Mutating an antibody against an ACT domain-containing protein

The target is an ACT domain-containing protein from Phycisphaerae, its residues written without a prefix: MFNIDTCTVYNFHLPDHPGVLLAFANRLRTADIPLKALWAQGKSKVDARIRCIPERDPQFRDFAQSAELELNEEIVVYITAIDSGGEFHKLLERIASANININEMQAVNFGGETGWMIWTDEEQIEPLIESIR

The starting antibody Fv, numbered sequentially along its heavy (H:) and light (L:) chains, is: VH: EVQLQESGPSLVKPSQTLSLTCSVTGDKIKGNDWSWIRKFPGNKLEYMGYIYNKYNPYYHPSLKSRISITRDTSKNQYYLQLNSVTTEDTATYYCARLSLGYWGQGTSVTVSS VL: DIVLTQSPATLSVTPGDSVSLSCRASQSVSFFLHWYQQKSHESPRLLIKYASESLSGIPSRFSGSGSGTDFTLSINSVETEDFGMYFCQQSFDEVGTFGGGTKLEIK

Modelled complex:
């Protein structure tokens, strides 16, 4: 049985220099802003894309405004299940049957429960959600 | 300067739905957090919830079964819908941009037969 | 759930007195605690955010202190315009709890 929800992934850019991610983490710690997830990807030699999911979205958004970060947001479909086998295959079958193009997917398993995060085009978010019910 | 203005009925009968509108000027709805708060007789404030985007509204747990907060970015408005009201829902209702300290003037709503 | 307890419930003072209003949280809210003033027939007015951060247009006689579970709003030399209700509010979680309020009234 799939539990389905949406979450917001915030993305922004930082200079790609040694120590920049540490400086960012220190600002978060000083502001008491915990994160659930963080991705850091070098886009170029001087630019890195940071994506994160905060523990408490409004606090992070207020922090970002104060820090003058130019946020972009991505609405991501988040699906969880107790994955004892075959659930991922069933998930992919439903998505394919709905003719949904997956732009990006991540899967993480903790303690027997698996979470899948799916990026798709904005107009496909609602069809994706319906395909999984 | 951001300004918020509540509008809607001042009297609602028990079991009906309360619907309020907040009109916003001086800033756009999209990209910001927008809240509903109410003040009961006796000066008790309750944070009802907020909306940021259509996928992730937040609702106070005590209201979750009967509240809806929505927005219309083209009209620069956001809305409160509270179903199945009782006399306990009699209050002054405020819309607010809380983190910046901007509040509407409030609208008094009485729930009675 | 986070409960904010404000004390005293009522504080009767003479203009010119200095006062402190207490807000205690049932669990830590770090510094995510804000103070509002509400006078009769007015909307709440944000006085202090993040426990101690001053705001433009708020008289300097208002100050806030504390972190974690214990917070104080101080009013140095109360003026007649300061009488009314004072609320604390936490933004540590999305529930956004308000305290029960302290009424500041003329003696």

All structures and outcomes here come from comparing computed models, and none is measured.

Design 1. Problem: Up, down or flat: predicted binding after H:Arg97Lys and H:Ser99Gln, with the starting design as the reference? Solution: Down. In the reference, these CDR-H3 residues only graze the target, H:Arg97 at Gln65 and H:Ser99 at Asp62. The variant cannot be placed reliably on the target, and such faint contacts do not explain the loss.

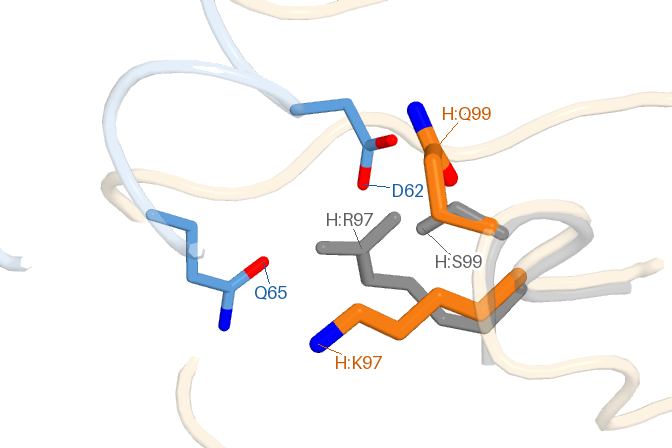
H:Arg97Lys and H:Ser99Gln near target Asp62 and Gln65, with old side chains gray, new ones orange and target residues blue. Dashes in these pictures mark polar contacts in a single prediction; only those that persist from model to model count as bonds in the text.

Design 2. Problem: How would modelled binding shift if the binder took on H:Tyr52His and H:Asn56Glu? Solution: It would likely weaken greatly. In CDR-H2, H:Tyr52 rests against target Arg61 and Glu73 and hydrogen-bonds to the latter, while H:Asn56 hydrogen-bonds to Thr8. No dependable complex emerges for the variant, so we cannot see what replaces these contacts or blame either mutation alone.

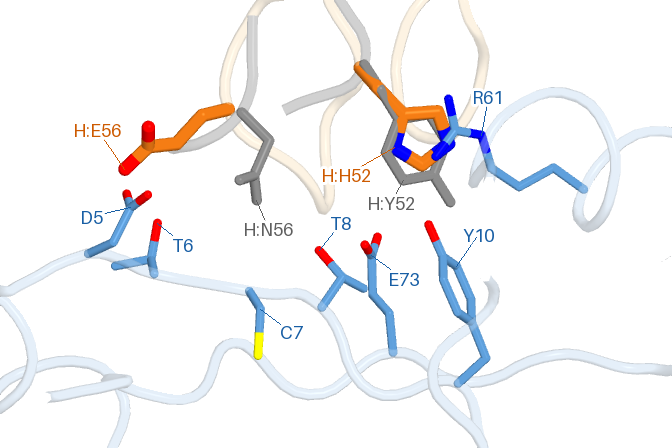
H:Tyr52His and H:Asn56Glu laid onto the reference pose, near target Thr8, Arg61 and Glu73.

Design 3. Problem: Tell me whether the variant with H:Tyr55Asp and H:Asn56Phe gains or loses predicted affinity. Solution: It loses a great deal. The H:Tyr55 ring in CDR-H2 covers target Thr6, Ile75 and Ile125, and H:Asn56 bonds to Thr8. The new binding mode is uncertain, but a short, charged aspartate plausibly suits that largely nonpolar patch poorly, and a phenylalanine side chain lacks asparagine's hydrogen-bonding groups.

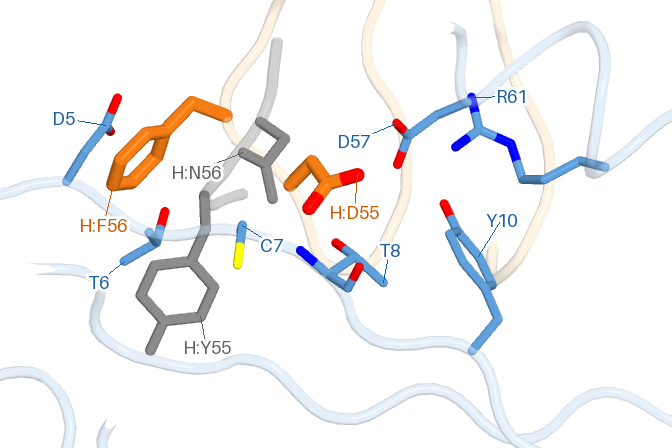
H:Tyr55Asp and H:Asn56Phe laid onto the reference pose, near target Thr6, Thr8 and Tyr10.

Design 4. Problem: Is the variant with H:Tyr55His and L:Phe92His predicted to bind more tightly than the reference? Solution: No, far more weakly. H:Tyr55 covers the isoleucine patch, while L:Phe92 in CDR-L3 leans on target Arg56 and makes backbone hydrogen bonds to Arg56 and Gln59. Smaller, more polar histidines may pack less well at either site, though the variant has no trustworthy pose to confirm this.

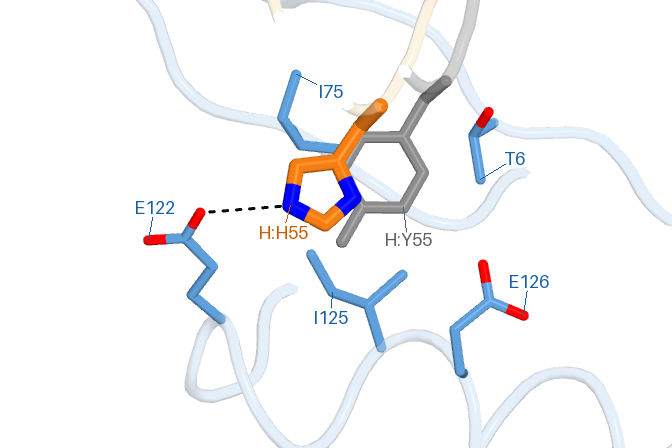
H:Tyr55His beside target Thr6, Ile75 and Ile125.

Design 5. Problem: Should we expect the target to be bound less tightly after H:Tyr52His and L:Glu94Tyr? Solution: No, the prediction is tighter binding, and this becomes the reference. H:His52 keeps the tyrosine's contacts with target Arg61 and Glu73. In CDR-L3, L:Glu94 hardly reaches Pro58, whereas L:Tyr94 lies against Arg56 and Pro58 and hydrogen-bonds to Asp57. These added contacts are a plausible source of the gain, although the mutations are not tested separately.

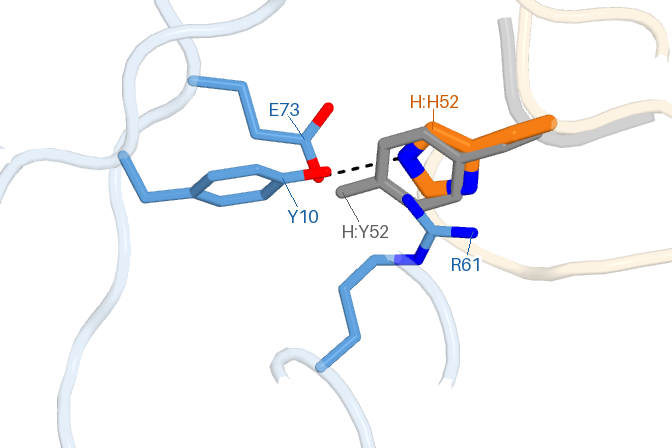
H:Tyr52His beside target Tyr10, Arg61 and Glu73.

Design 6. Problem: Does predicted binding survive H:Lys54Gly and L:Phe32Val intact? Solution: No, it weakens sharply. In the reference, H:Lys54 in CDR-H2 forms a salt bridge with target Glu126, and L:Phe32 in CDR-L1 sits against Asp32 and Gln59. Glycine removes the charge and may loosen the loop, while valine offers less surface. Without a reliable model of the complex, their shares in the loss remain open.

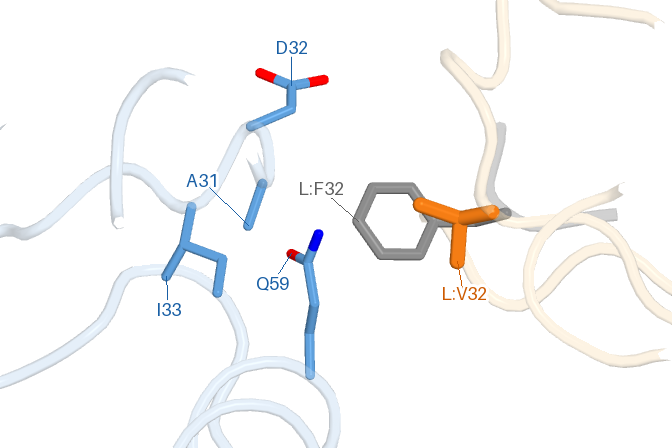
L:Phe32Val beside target Asp32, Ile33 and Gln59.

Design 7. Problem: Up, down or flat: computed binding after H:Pro57Ile and L:Phe31Lys? Solution: Up by a large margin, and both mutations join the reference. In CDR-L1, L:Phe31 rests on target Ala31 and Asp32. L:Lys31 keeps the Ala31 contact and adds a hydrogen bond to the Thr30 backbone, which suits a long, flexible donor. Neither residue at H:57 holds a target contact, so any effect there is presumably indirect. The gain comes despite loss of the H:Lys54 salt bridge.

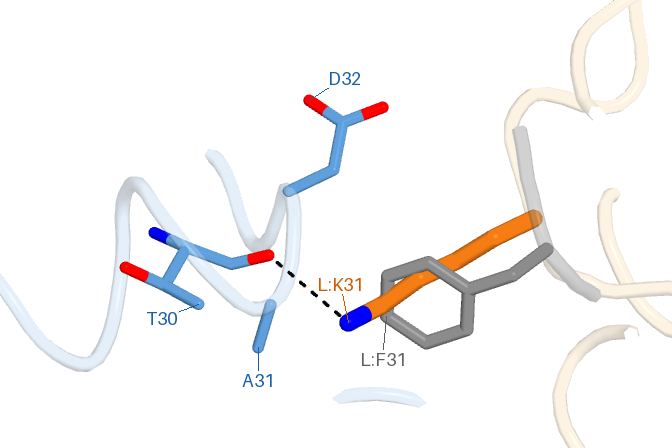
L:Phe31Lys beside target Thr30, Ala31 and Asp32.

Design 8. Problem: How would predicted binding shift with H:Asn53Tyr and H:Ser99Lys? Solution: It would probably fall steeply. H:Asn53 in CDR-H2 just brushes target Glu73 and Ile75, as H:Ser99 does Asp62 and Gln65. Both replacements are larger and may not fit, but crowding is only a guess because the variant's placement is unresolved.

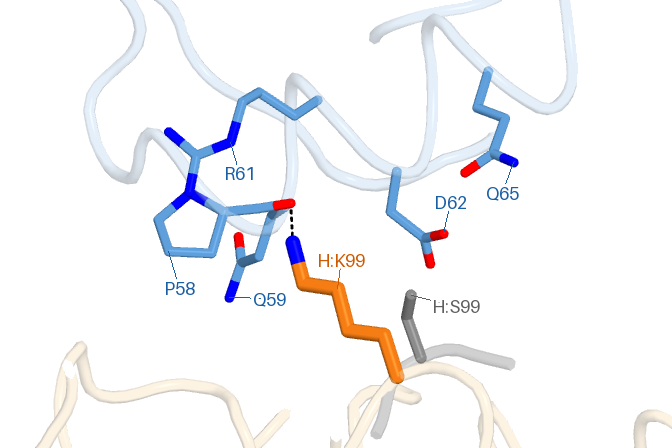
H:Ser99Lys near target Arg61, Asp62 and Gln65.

Design 9. Problem: Tell me whether modelled affinity rises or falls with L:Phe32Val and L:Tyr94Leu. Solution: Neither; it is about the same, and the reference stays. L:Val32 gives up packing against target Asp32, Ile33 and Gln59 for glancing contacts with Arg56 and Gln59. L:Leu94 loses the tyrosine's hold on the loop from Glu55 to Pro58. L:Tyr50 gains packing against Gln59, but other contacts disappear, so the contacts do not explain this tolerance.

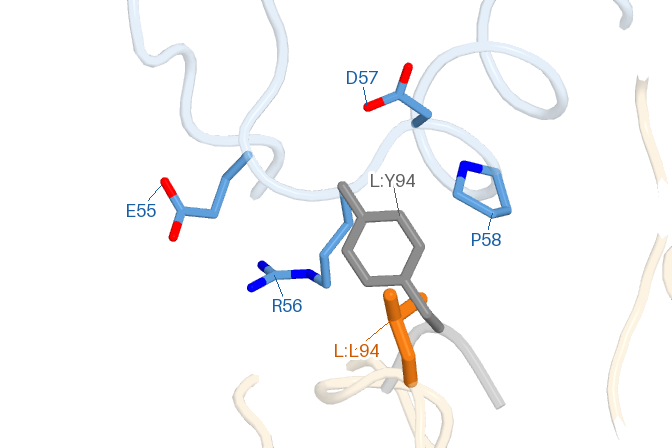
L:Tyr94Leu beside target Glu55, Arg56, Asp57 and Pro58.

Design 10. Problem: With H:Tyr55Leu and L:Tyr94His, is binding expected to be tighter than in the reference? Solution: No, it is predicted to be much weaker. H:Tyr55 spans target Thr6, Ile75 and Ile125 and hydrogen-bonds to Glu126, while leucine retains only Ile75. L:His94 keeps only Pro58, and H:Asn56 loses its bond to Thr8. Since design 9 tolerates losing L:Tyr94, suspicion falls on H:55, where nonpolar character alone may be insufficient.

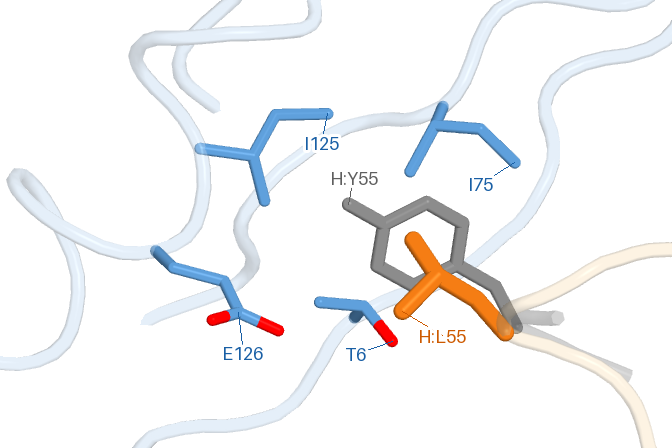
H:Tyr55Leu beside target Thr6, Ile75, Ile125 and Glu126.

Design 11. Problem: Is the target predicted to be held less tightly after H:Tyr50Leu and L:Ser91Tyr? Solution: No, about equally tightly, and the reference is unchanged. H:Tyr50 in CDR-H2 lies against target Pro58, whereas leucine merely skims Arg61. In CDR-L3, L:Ser91 scarcely meets Gln59, but L:Tyr91 makes a backbone hydrogen bond to it and covers Pro58. One chain's new ring may compensate for the ring the other loses.

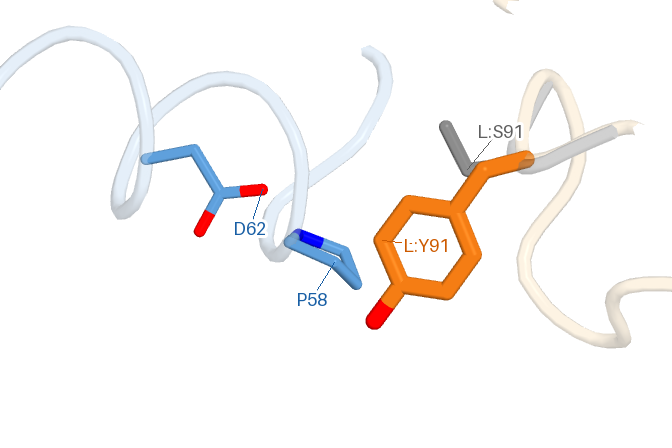
L:Ser91Tyr beside target Pro58 and Asp62.

Design 12. Problem: Does modelled binding come through H:Tyr55Lys and L:Phe32Leu intact? Solution: No, it weakens greatly. H:Lys55 keeps target Ile75 and forms a salt bridge with Glu126, but leaves Thr6 and Ile125. L:Leu32 retains Gln59 and trades Asp32 and Ile33 for Arg56. H:Tyr50 and L:Lys31 also lose their contacts. The new charge pair apparently cannot make up for these losses.

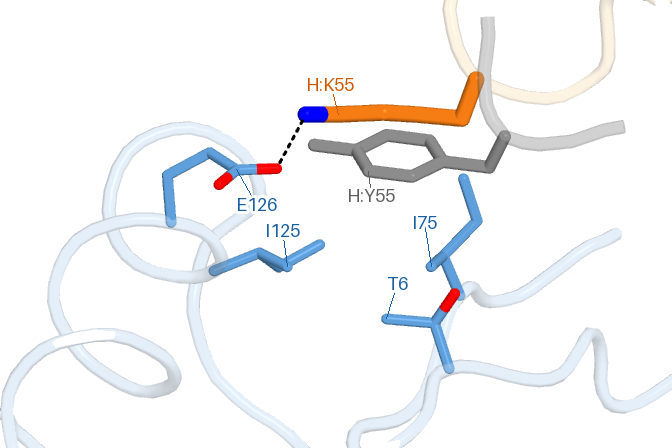
H:Tyr55Lys beside target Thr6, Ile75, Ile125 and Glu126.

Design 13. Problem: Up, down or flat: expected binding after L:Lys31Glu and L:Phe32Tyr? Solution: Down. L:Glu31 loses the lysine's contacts with target Thr30 and Ala31. Its carboxylate cannot donate a hydrogen bond and may be repelled by Asp32. L:Tyr32 keeps Gln59 and swaps Asp32 and Ile33 for packing and a backbone bond at Ala31, while H:Asn56 switches from Thr8 to Asp57. Either mutation could contribute.

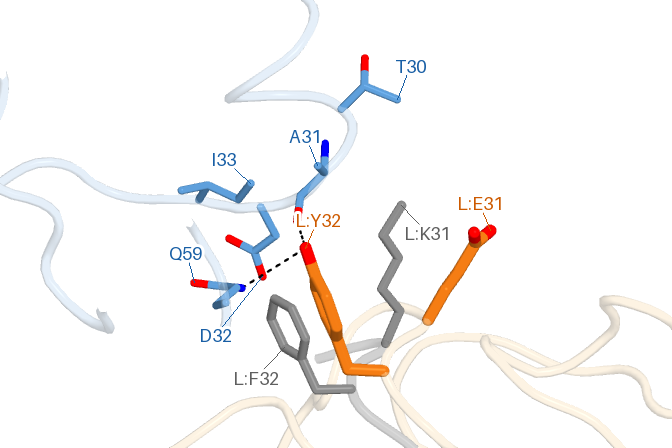
L:Lys31Glu and L:Phe32Tyr near target Thr30, Ala31, Asp32 and Gln59.

Design 14. Problem: How would computed binding shift if the binder took on H:Asn56Glu and L:Gly96Ser? Solution: It would probably strengthen, and this becomes the reference. H:Glu56 exchanges the hydrogen bond to target Thr8 for a salt bridge with Arg61, which may outweigh the nearby like charge of Asp57. Position L:96 in CDR-L3 makes no lasting contact before or after. Notice that H:His52 and H:Glu56 together fare badly in design 2, so the surrounding mutations seem to matter.

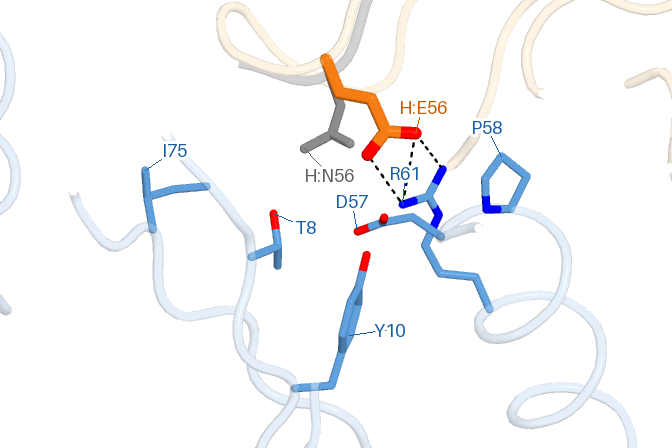
H:Asn56Glu near target Thr8, Asp57 and Arg61.

Design 15. Problem: Tell me whether the variant with H:Tyr55Asp and L:Ser30Asn gains or loses computed affinity. Solution: It loses heavily. H:Asp55 holds none of the tyrosine's contacts, plausibly because it is short and shares the charge of target Glu126. In CDR-L1, L:Asn30 preserves the serine's hydrogen bond to Asp32 and adds packing there. L:Phe32 and L:Tyr50 gain contacts too, which leaves H:55 the likelier cause.

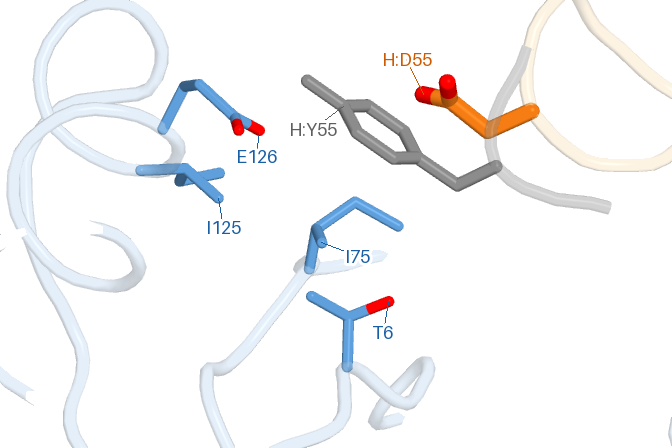
H:Tyr55Asp beside target Thr6, Ile75, Ile125 and Glu126.

Design 16. Problem: Do H:His52Tyr and L:Tyr94Asp give tighter predicted binding than the reference? Solution: No, far weaker. H:Tyr52 makes the same contacts as histidine. L:Asp94 only grazes target Arg56, giving up the ring's packing and its hydrogen bonds to Asp57, and gains elsewhere in the light chain do not rescue the design. Leucine also loses this hold in design 9 without a net penalty, so the trouble may be a negative charge near Glu55 and Asp57.

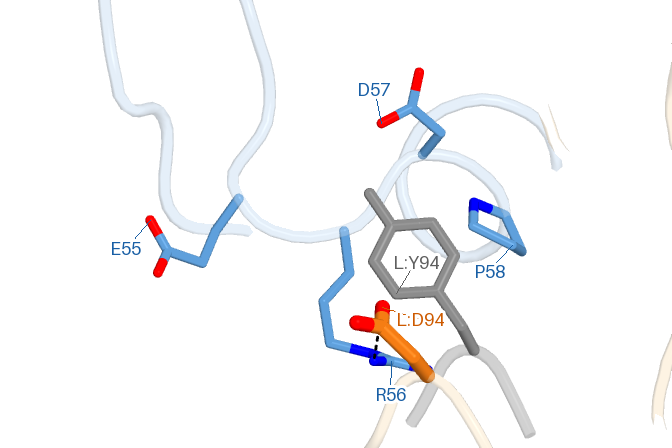
L:Tyr94Asp beside target Glu55, Arg56, Asp57 and Pro58.

Design 17. Problem: Will the modelled target be bound less tightly after H:Asp33Glu and L:Phe32Arg? Solution: Yes, less tightly by prediction. In CDR-H1, H:Glu33 keeps the salt bridge with target Arg61 and adds packing against Pro58 and Arg61. L:Arg32 stays on Gln59 and bonds to the Ala31 backbone but leaves Asp32, while L:Tyr50 gains a bond to Asp62. These contacts offer no clear explanation for the decline.

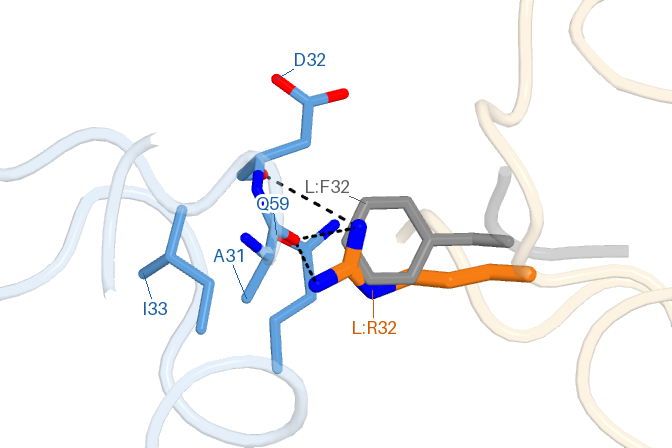
L:Phe32Arg beside target Ala31, Asp32 and Gln59.

The best design overall is design 14, predicted to bind far better than the start, with a confidently modelled interface. It carries H:Tyr52His, H:Asn56Glu, H:Pro57Ile, L:Phe31Lys, L:Glu94Tyr and L:Gly96Ser.

Its sequence is: VH: EVQLQESGPSLVKPSQTLSLTCSVTGDKIKGNDWSWIRKFPGNKLEYMGYIHNKYEIYYHPSLKSRISITRDTSKNQYYLQLNSVTTEDTATYYCARLSLGYWGQGTSVTVSS VL: DIVLTQSPATLSVTPGDSVSLSCRASQSVSKFLHWYQQKSHESPRLLIKYASESLSGIPSRFSGSGSGTDFTLSINSVETEDFGMYFCQQSFDYVSTFGGGTKLEIK

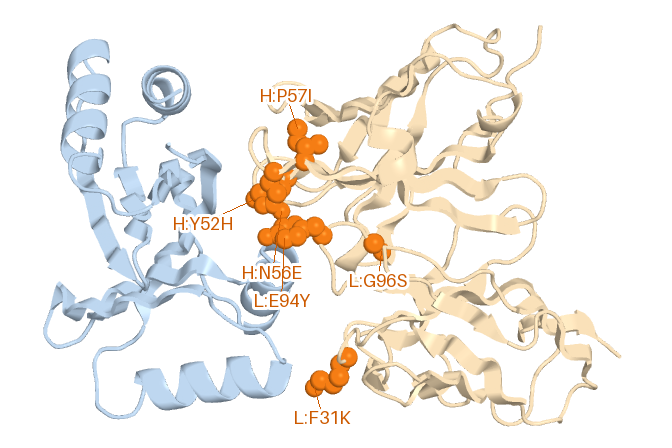
The final complex, with the target pale blue, the binder pale orange and side chains that differ from the start as orange spheres.

What, then, does this target want? The predictions most consistently favor tyrosine at H:55, covering target Thr6, Ile75 and Ile125 and bonding to Glu126. Every design replacing it fares far worse, though always with a second mutation. In the final context, they also favor acidic side chains at H:33 and H:56 around Arg61, and a hydrogen-bonding ring at H:52 beside Glu73.

On the light chain, the favored arrangement has lysine at L:31 reaching the target's Thr30 backbone, a small polar residue at L:30 bonding to Asp32, phenylalanines at L:32 and L:92 against Gln59 and Arg56 respectively, and tyrosine at L:94 across Arg56 to Pro58. The rings at L:32 and L:94 are not indispensable, since valine and leucine together are tolerated. The predictions argue against acids at H:55, L:31 and L:94 and, more tentatively, against enlarging H:53 and H:99. Because every mutation comes in a pair, each preference is an inference that may change with its neighbors.